# Reading a Basic, Greasy Surface: An Antibody Against a Bacterial Thioesterase

## The surface under the antibody

The target is a thioesterase family protein from Erysipelotrichaceae. The antibody covers a patch where a helix lies beside several strands and loops, with greasy side chains in the middle and basic ones around them.

Target sequence: MELYSVIYRTVEAENLAMVMKSGDLPVLATPQMIAWMEEASCKIAQTKEGYNTVGISMNVSHDAPSPLHARIRIVSHLLEVQGKIYTFEVSAYCGDTCIGKGVHKRAAVNRERFMAKLN

Starting antibody, heavy and light variable domains: VH: QVKLVQSGAEVKKPGASVKVSCKASGYTFNFYYLAWVRQAPGQGLEWIGEILPSKGKTNYAQKFQGRATMTADTSTSTVYMELSSLRSEDTAVYYCAREEIYMDLLDVWGQGTTVTVSS VL: DIQMTQSPSSLSASVGDRVTITCQASQDISNWLNWYQQKPGKAPKLLIYYASTLQSGVPSRFSGSGSGTDYTFTISSLQPEDIATYYCQQDYSIYLTFGGGTKVEIK

The two are predicted to dock like this:
């Protein structure tokens, strides 16, 4: 089982807080950093045929701003699998600076049964 | 606090039907499958089937197909299980149990309803 | 239907003994196997899911192991409050089935 996932993203206009309406400034949106952390985490979780993982919690800090065109490295580290619950340590970097970090949890769910609950 | 409260004991003659209720509280009733499991005196656990209350979607064990009917009343947060054409071997304690939202584990059980079928 | 064969059907052991119960599935169930405890007069209680993961609040003396078709439940040091019947149950299929149960008594 892979324990780490790394993805690289560049801050583009669509990723800015002002464009995403999560703030008024042209800096990397917090929700966008979080979405990339979730994406990296999804790459680690292996599931049975007919199953998917769904995010059930995300507890992170956004510790430094990043401007347009900043190059971001996102790291997800699988810390624990407890049954169908996956716990990840997630972090993001601009150069050597950690711009955000935290803990993310995902649950493996039966796709058909879970979607039936929503209709 | 999540709670399942079942209807009281029933005594029936062979060939009759019985309808057991299970009233749920403390959670969003529509989002959870609710299962029925029975236990004959001195015997093990036997899964009867399940219902998704919001849709009335049911799955029954092969043994109970055609005899068990599960329904739900979302306005009262109550599930019903009706077993028809009763025989003495249907004498059992009937439990309802909630399936956990993500993993579908039987995490909360009702107190049980004793059904006695005798001549 | 996936048939679950549980053994032994009953056992008697002393306080402090290691107790082992086995459960065999009629096909590979890929660790989709749960263990329940049922004390006399009570509803069953989930102890272990996905073969080896303890439910919250369950004492560490309880453990599960196995894979494929063969699964094992262990009480490392039997306590008086562990008198109960124990059941395995598969949830690999949406059609759930239970093992026959193992009644554990203190001698």
């Amino acid at each position: 089982m892979e324990l780490y996932s790394v993805i690289y993203r560049t801050v583009e206009a669509e990723n800015l807080a002002m464009v995403m309406k999560s703030g008024d400034l042209p800096v990397l949106a917090t929700p966008q950093m979080i979405a990339w952390m979730e994406e990296a985490s999804c790459k680690i979780a292996q599931t049975k045929e007919g199953y998917n993982t769904v995010g059930i919690s995300m507890n992170v800090s956004h510790d430094a701003p990043s401007p347009l065109h900043a190059r971001i490295r996102i790291v997800s580290h699988l810390l624990e699998v407890q049954g169908k619950i996956y716990t990840f340590e997630v972090s993001a970097y601009c150069g050597d600076t950690c711009i955000g970090k935290g803990v993310h949890k995902r649950a493996a769910v039966n796709r058909e049964r879970f979607m039936a609950k929503l209709n | 606090q999540v709670k399942l409260v079942q209807s009281g004991a029933e005594v029936k003659k062979p060939g009759a039907s019985v309808k057991v209720s299970c009233k749920a509280s403390g959670y969003t009733f529509n989002f959870y499958y609710l299962a029925w499991v029975r236990q004959a005196p001195g015997q093990g656990l036997e899964w009867i089937g399940e219902i998704l209350p919001s849709k009335g979607k049911t799955n029954y064990a092969q043994k109970f197909q055609g005899r068990a009917t599960m329904t739900a009343d979302t306005s009262t947060s109550t599930v019903y299980m009706e077993l028809s054409s009763l025989r003495s071997e249907d004498t059992a304690v009937y439990y309802c149990a909630r399936e956990e939202i993500y993993m579908d584990l039987l995490d909360v059980w009702g107190q049980g309803t004793t059904v006695t079928v005798s001549s | 239907d996936i048939q679950m064969t549980q053994s032994p059907s009953s056992l008697s052991a002393s306080v402090g003994d290691r107790v082992t119960i086995t459960c065999q599935a009629s096909q590979d169930i890929s660790n989709w196997l749960n263990w329940y405890q049922q004390k006399p007069g009570k509803a069953p209680k989930l102890l272990i899911y996905y073969a080896s993961t303890l439910q919250s609040g369950v004492p560490s003396r309880f453990s599960g192991s196995g894979s494929g078709t063969d699964y094992t439940f262990t009480i490392s040091s039997l306590q008086p409050e562990d008198i109960a019947t124990y059941y395995c149950q598969q949830d690999y299929s949406i059609y759930l089935t239970f093992g026959g149960g193992t009644k554990v008594e203190i001698k």

Numbering runs sequentially along each chain as shown, not by an antibody scheme. The structures and the outcomes alike are a prediction model's view of the interface, not laboratory results.

On the target, V54, I56, A107, V109 and F114 form the greasy patch, and R113, K117, K84 and K48 supply positive charge. In the starting model, heavy Y102 covers the greasy patch. Heavy E50, E99 and D104 form salt bridges with R113, and D104 also reaches K117. Light D91 pairs with K84, while light W32, Y49, Y50 and T53 line the loop around G83.

## The helix side and the greasy patch

The first variant joins heavy Y33W + light I94L. Heavy Y33 packs against R113 and K117; light I94 only grazes R113. The prediction is that this pair makes the antibody bind the target no differently, so the parent stays. W33 still lies on R113 but no longer on K117, and L94 grazes R113 as before. The larger ring probably offers little by itself here.

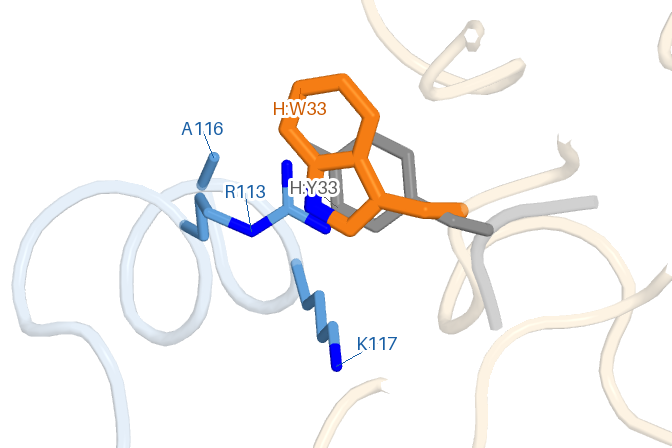
Heavy Y33W beside target R113, A116 and K117, with the old side chain gray, the new one orange and the target's residues blue. The close-ups each come from a single predicted structure, whose polar contacts are dashed; the text follows the consensus of the predictions, so the two can differ.

The next variant is heavy F31L + Y102F. F31 has a slight contact with K117, whereas Y102 spreads over V54, I56, A107, V109 and F114. This variant is predicted to show binding on par with the parent, which is kept. The new side chains are not placed with confidence, but F102 keeps the aromatic ring, which may be what the greasy patch mainly needs.

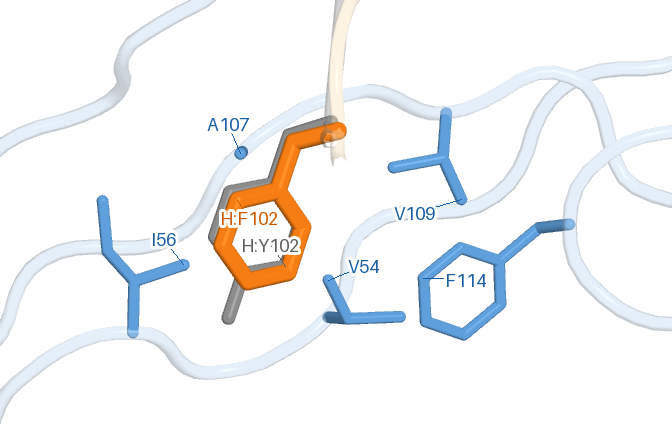
Heavy Y102F over target V54, I56, A107, V109 and F114.

Heavy Y33E + D104Q changes the packing residue over R113 and K117 together with the acid that bridges both. For this variant, the predicted strength of binding shrinks, and the parent stands. Neither new side chain has a reliable position. Glutamine carries no charge, so the loss of D104's salt bridges is a likely contributor.

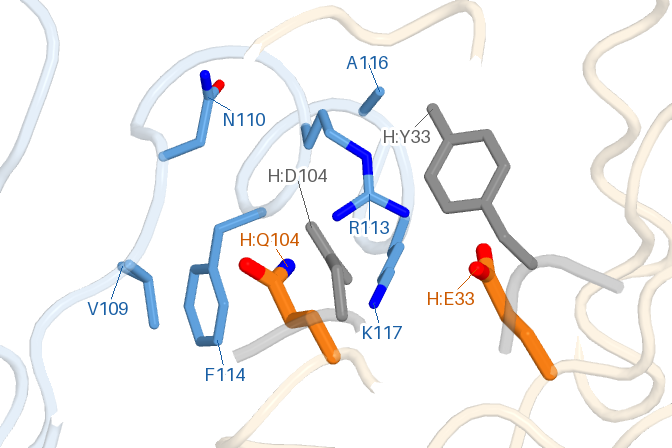
Heavy Y33E and D104Q near target V109, N110, R113, F114, A116 and K117.

## The second heavy loop and its light-chain counterpart

Heavy L52S + light Y50R alters both sides of the interface. Heavy L52 packs on A116 and K117, and light Y50 rests on G83. The variant looks like a step backward in the prediction, and the parent is retained. No dependable contacts can be read for either replacement. Arginine brings positive charge close to K84, which probably repels it.

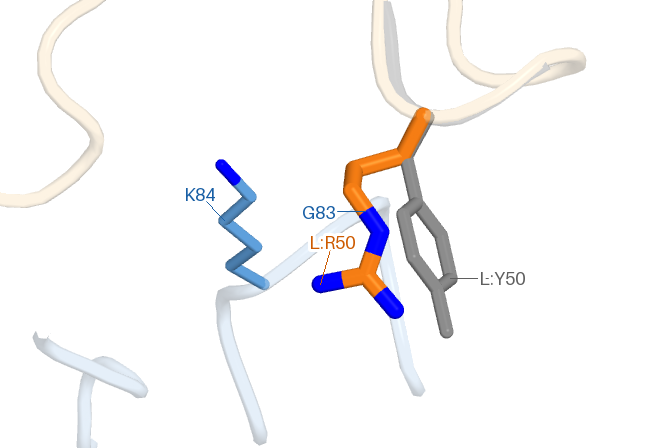
Light Y50R near target G83 and K84, laid onto the parent's pose.

Heavy Y33W + I101V returns to tryptophan at position 33, again replacing the tyrosine on R113 and K117. I101 packs on K117 and bonds to it through its own backbone. Predicted binding after these substitutions is unchanged, tentatively, and neither is carried forward. The model leaves both residues without a trustworthy placement. Valine is only slightly smaller than isoleucine and equally greasy, which may be why little changes.

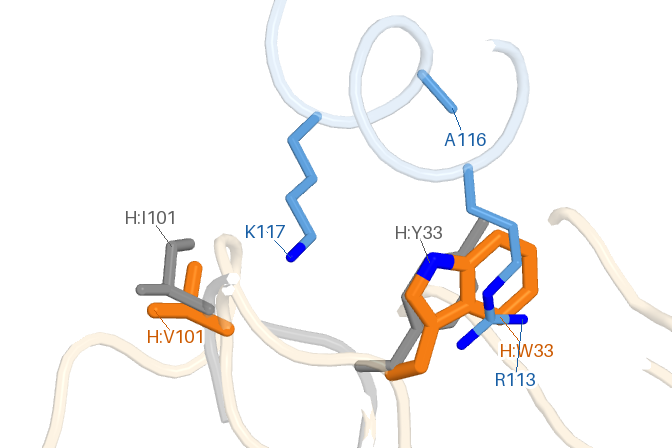
Heavy Y33W and I101V beside target R113, A116 and K117.

Heavy Y102H + light T53L touches the greasy patch and the G83 loop. Y102 covers V54, I56, A107, V109 and F114; T53 packs on Q82 and G83 and its side chain hydrogen-bonds to the G83 backbone. Relative to the parent, binding is predicted to deteriorate, so the parent remains. The new contacts are unresolved. Histidine is more polar than tyrosine, a plausible mismatch with the greasy patch, though leucine 53 also gives up a hydrogen bond.

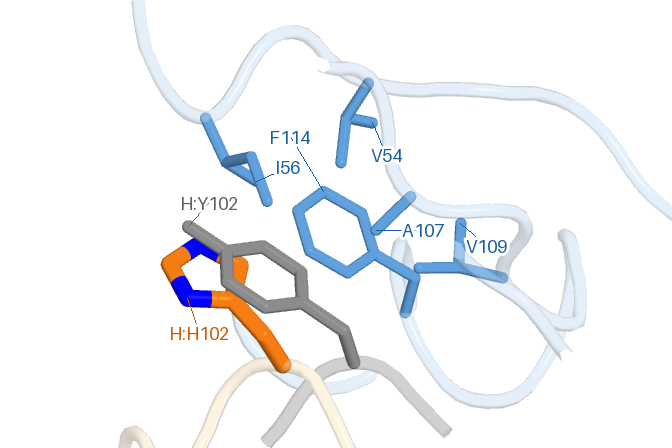
Heavy Y102H over target V54, I56, A107, V109 and F114.

Heavy Y33W + E50Y pairs the familiar tryptophan with a new residue in the second loop. Y33 packs on R113 and K117, and E50 forms a salt bridge with R113. This pair is predicted to make the antibody bind the target better, and both substitutions enter the parent. W33 now packs on R113 and K117 and its side chain hydrogen-bonds to the R113 backbone, while Y50 packs on R113. D104 exchanges its bridge to K117 for one to K84. Since Y33W changes little in two other pairings, E50Y probably matters, alone or through its fit with W33.

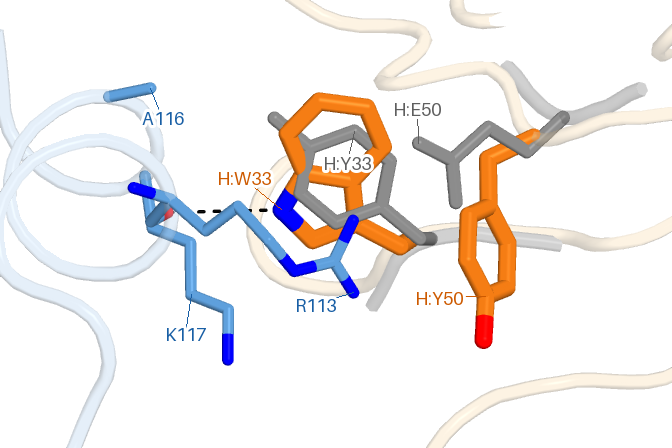
Heavy Y33W and E50Y around target R113, A116 and K117.

Heavy K55L + light W32F follows. K55 packs on N119 and its side chain hydrogen-bonds to the N119 backbone; W32 packs on Y51, G83 and K84 and its side chain bonds to the G83 backbone. The variant is predicted to bind less strongly than the parent, which is unchanged. Neither residue settles into a clear position. Phenylalanine has no polar group with which to replace tryptophan's hydrogen bond, a likely part of the loss.

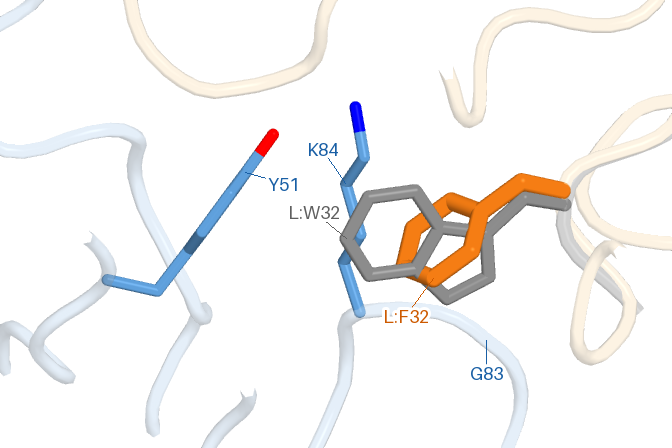
Light W32F near target Y51, G83 and K84, laid onto the parent's pose.

## The third heavy loop

Heavy M103Q + light Y50L works around I85. M103 packs on I85, and light Y50 packs on Q82, G83, K84 and I85. For this variant, the strength of binding is predicted to shrink, and the parent holds. The model gives no secure contacts for the replacements. Glutamine's polar end probably suits greasy I85 less well than methionine does.

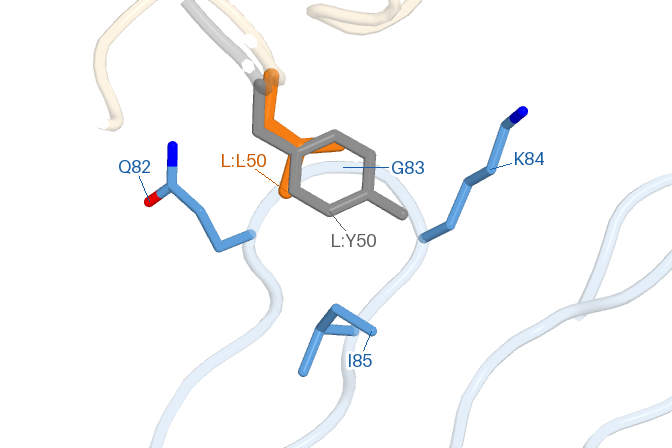
Light Y50L near target Q82, G83, K84 and I85.

Heavy Y102I + D104I replaces a ring and an acid with the same greasy side chain. Y102 packs on V54, I56 and F114; D104 bridges K84 and R113. The variant looks like a large step backward in the prediction, and the parent is kept. Neither isoleucine is confidently positioned. An uncharged side chain cannot keep D104's salt bridges, which probably accounts for some of the fall.

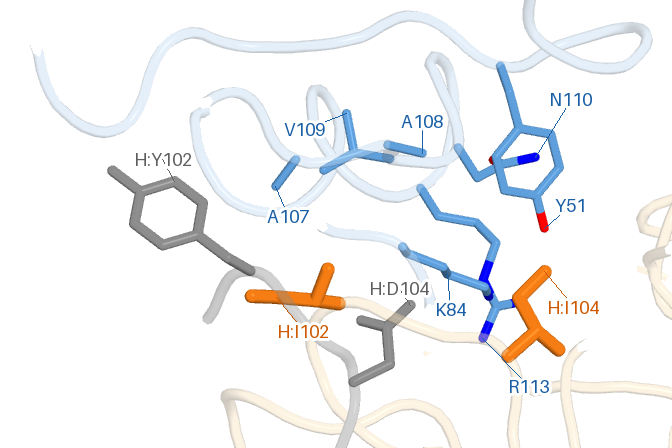
Heavy Y102I and D104I near target Y51, K84, A107, A108, V109, N110 and R113.

Heavy Y102F + M103L changes two neighbours: Y102 sits on V54, I56 and F114, and M103 on I85. Predicted binding is improved, tentatively, and both substitutions join the parent. F102 and L103 keep exactly those contacts, so the contact list does not explain the gain. Greasier side chains on a greasy surface are a reasonable guess.

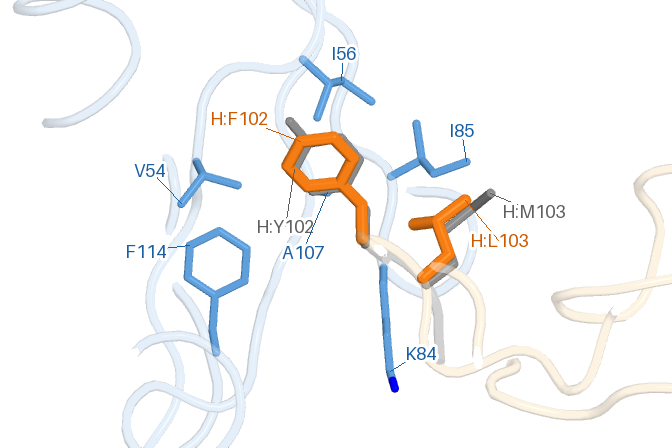
Heavy Y102F and M103L near target V54, I56, K84, I85, A107 and F114.

Heavy L52F + E99L pairs a bulkier side chain with the loss of an acid. L52 packs on A116 and K117, and E99 forms a salt bridge with R113. Relative to the parent, binding is predicted to deteriorate greatly, and the parent stays. The whole pose shifts: F52 keeps K117 but not A116, L99 merely brushes R113, and D104 loses its bridge to K84. Leucine cannot replace the charge of E99, a likely cost.

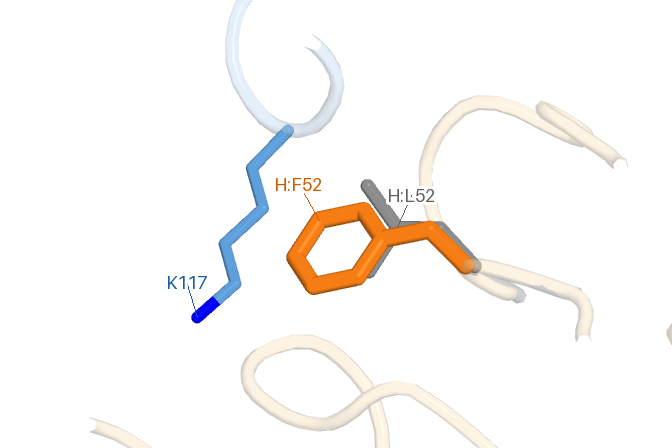
Heavy L52F beside target K117, with the old binder laid onto the new pose.

Heavy F31S + D104G trims two side chains. F31 makes only a slight contact with K117, while D104 bridges K84 and R113. The pair is predicted to make the antibody bind the target much worse, so the parent remains. The model offers no firm placement for either. Glycine has no side chain to carry a charge, so the missing salt bridges are the likelier problem.

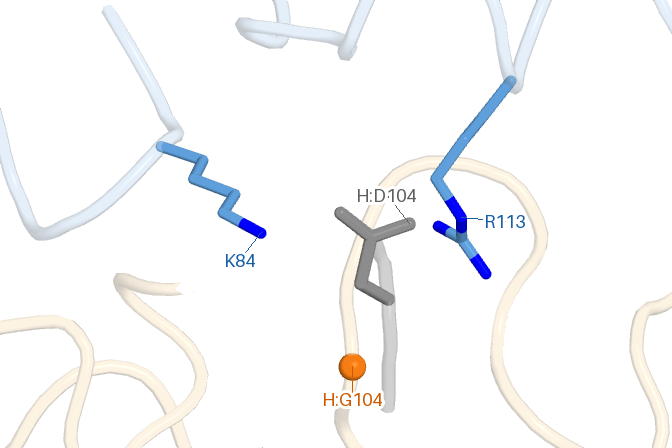
Heavy D104G near target K84 and R113, laid onto the parent's pose.

## The rims and the charged centre

Heavy K55I + light Y49E changes two edge positions. K55 packs on N119, and light Y49 has a faint contact with I85. The variant is predicted to bind far less strongly than the parent, which is retained. The new side chains have no reliable pose, and the modest contacts at stake do not explain so large a drop.

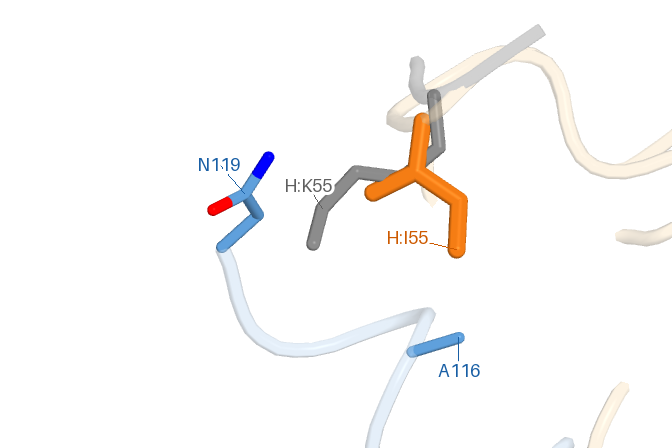
Heavy K55I near target A116 and N119, laid onto the parent's pose.

Heavy E99P + light Y49W returns to the R113 salt bridge, along with the same light residue near I85. For this variant, the predicted strength of binding shrinks severely, and the parent stands. Neither replacement is placed convincingly. Proline is uncharged, so it cannot preserve the bridge from E99, a probable source of loss.

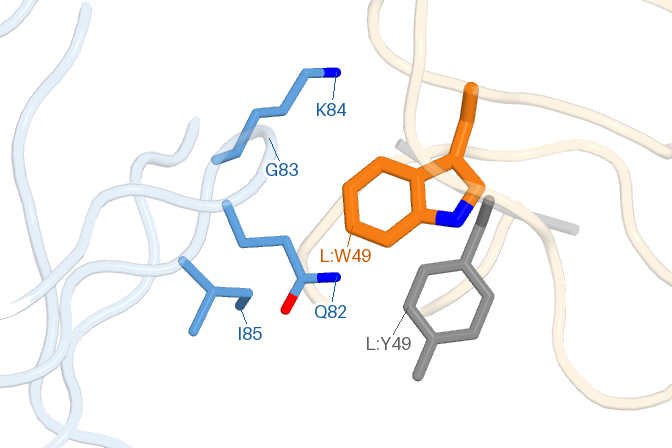
Light Y49W near target Q82, G83, K84 and I85.

Heavy Y50L + D104A strips an aromatic ring from R113 and an acid from K84 and R113. The variant looks like a large step backward in the prediction, leaving the parent as it is. Again, no contacts can be trusted for the new residues. Alanine has no charge to offer the two basic residues, which likely hurts.

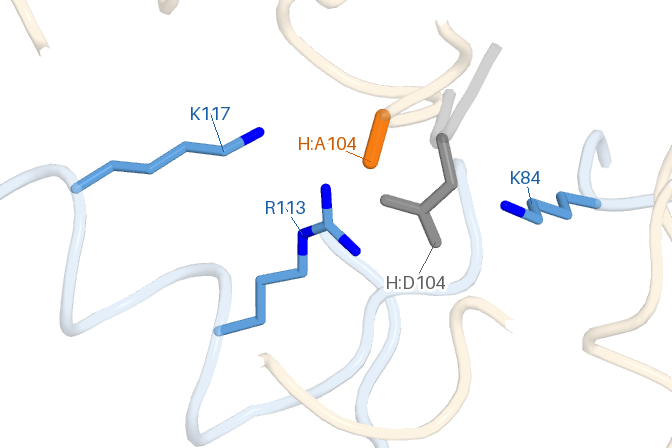
Heavy D104A near target K84, R113 and K117.

## The light chain beside Q82 and K84

Light N31D + Y50E brings two acids to this edge. N31 barely meets G83, and Y50 packs on Q82, G83, K84 and I85. Predicted binding is improved, tentatively, and both substitutions are carried forward. D31 hydrogen-bonds to Q82. E50 keeps all four packing contacts, bonds to Q82 through its own backbone, and reaches the K84 backbone with its side chain. D104 no longer bridges K84. The added negative charge probably suits the neighbourhood of K84, though the pair does not show which acid matters more.

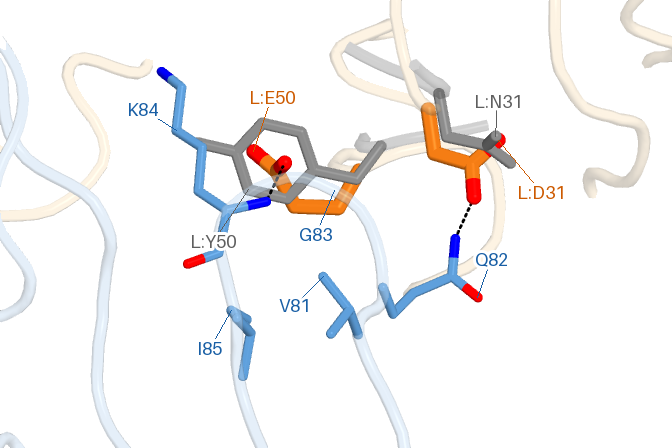
Light N31D and Y50E near target V81, Q82, G83, K84 and I85.

## The assembled interface

The best design overall carries heavy Y33W, E50Y, Y102F and M103L with light N31D and Y50E, and its predicted binding is far stronger than the starting antibody's.

Final antibody, heavy and light variable domains: VH: QVKLVQSGAEVKKPGASVKVSCKASGYTFNFYWLAWVRQAPGQGLEWIGYILPSKGKTNYAQKFQGRATMTADTSTSTVYMELSSLRSEDTAVYYCAREEIFLDLLDVWGQGTTVTVSS VL: DIQMTQSPSSLSASVGDRVTITCQASQDISDWLNWYQQKPGKAPKLLIYEASTLQSGVPSRFSGSGSGTDYTFTISSLQPEDIATYYCQQDYSIYLTFGGGTKVEIK

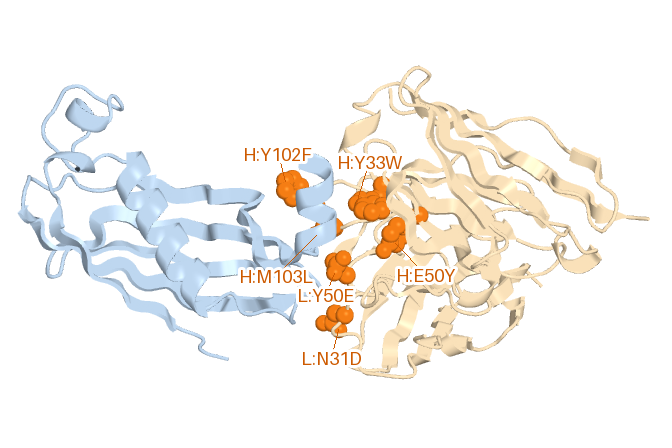
The whole final complex, target pale blue and antibody pale orange, with side chains that differ from the start as orange spheres.

## What this surface asks of a binder

The predictions favor acids facing the basic residues. At heavy 104, four uncharged replacements all accompany predicted losses; at heavy 99, two do. Every one comes with a second substitution, so the pattern is suggestive rather than isolated. In the final model, D104 bridges R113 and K117, E99 bridges R113, and light D91 pairs with K84.

Over V54, I56 and F114, heavy 102 favors an aromatic ring without needing tyrosine's hydroxyl; histidine and isoleucine appear only in pairs that fare worse in the predictions. Beside it, heavy 103 favors a greasy side chain such as leucine against I85, and glutamine is best avoided. Heavy 52 is best left as leucine on A116 and K117, since serine and phenylalanine both accompany predicted losses.

Against R113, the predictions favor tryptophan at heavy 33 together with tyrosine at heavy 50. Tryptophan without that tyrosine changes little.

On the light chain, position 50 favors glutamate near K84, while arginine and leucine fall in pairs predicted to do worse. Aspartate at 31 offers Q82 a polar partner, and tryptophan at 32 is worth keeping for its packing and its bond to G83. Heavy K55 and light Y49 also look safer unchanged, although their contacts do not say why.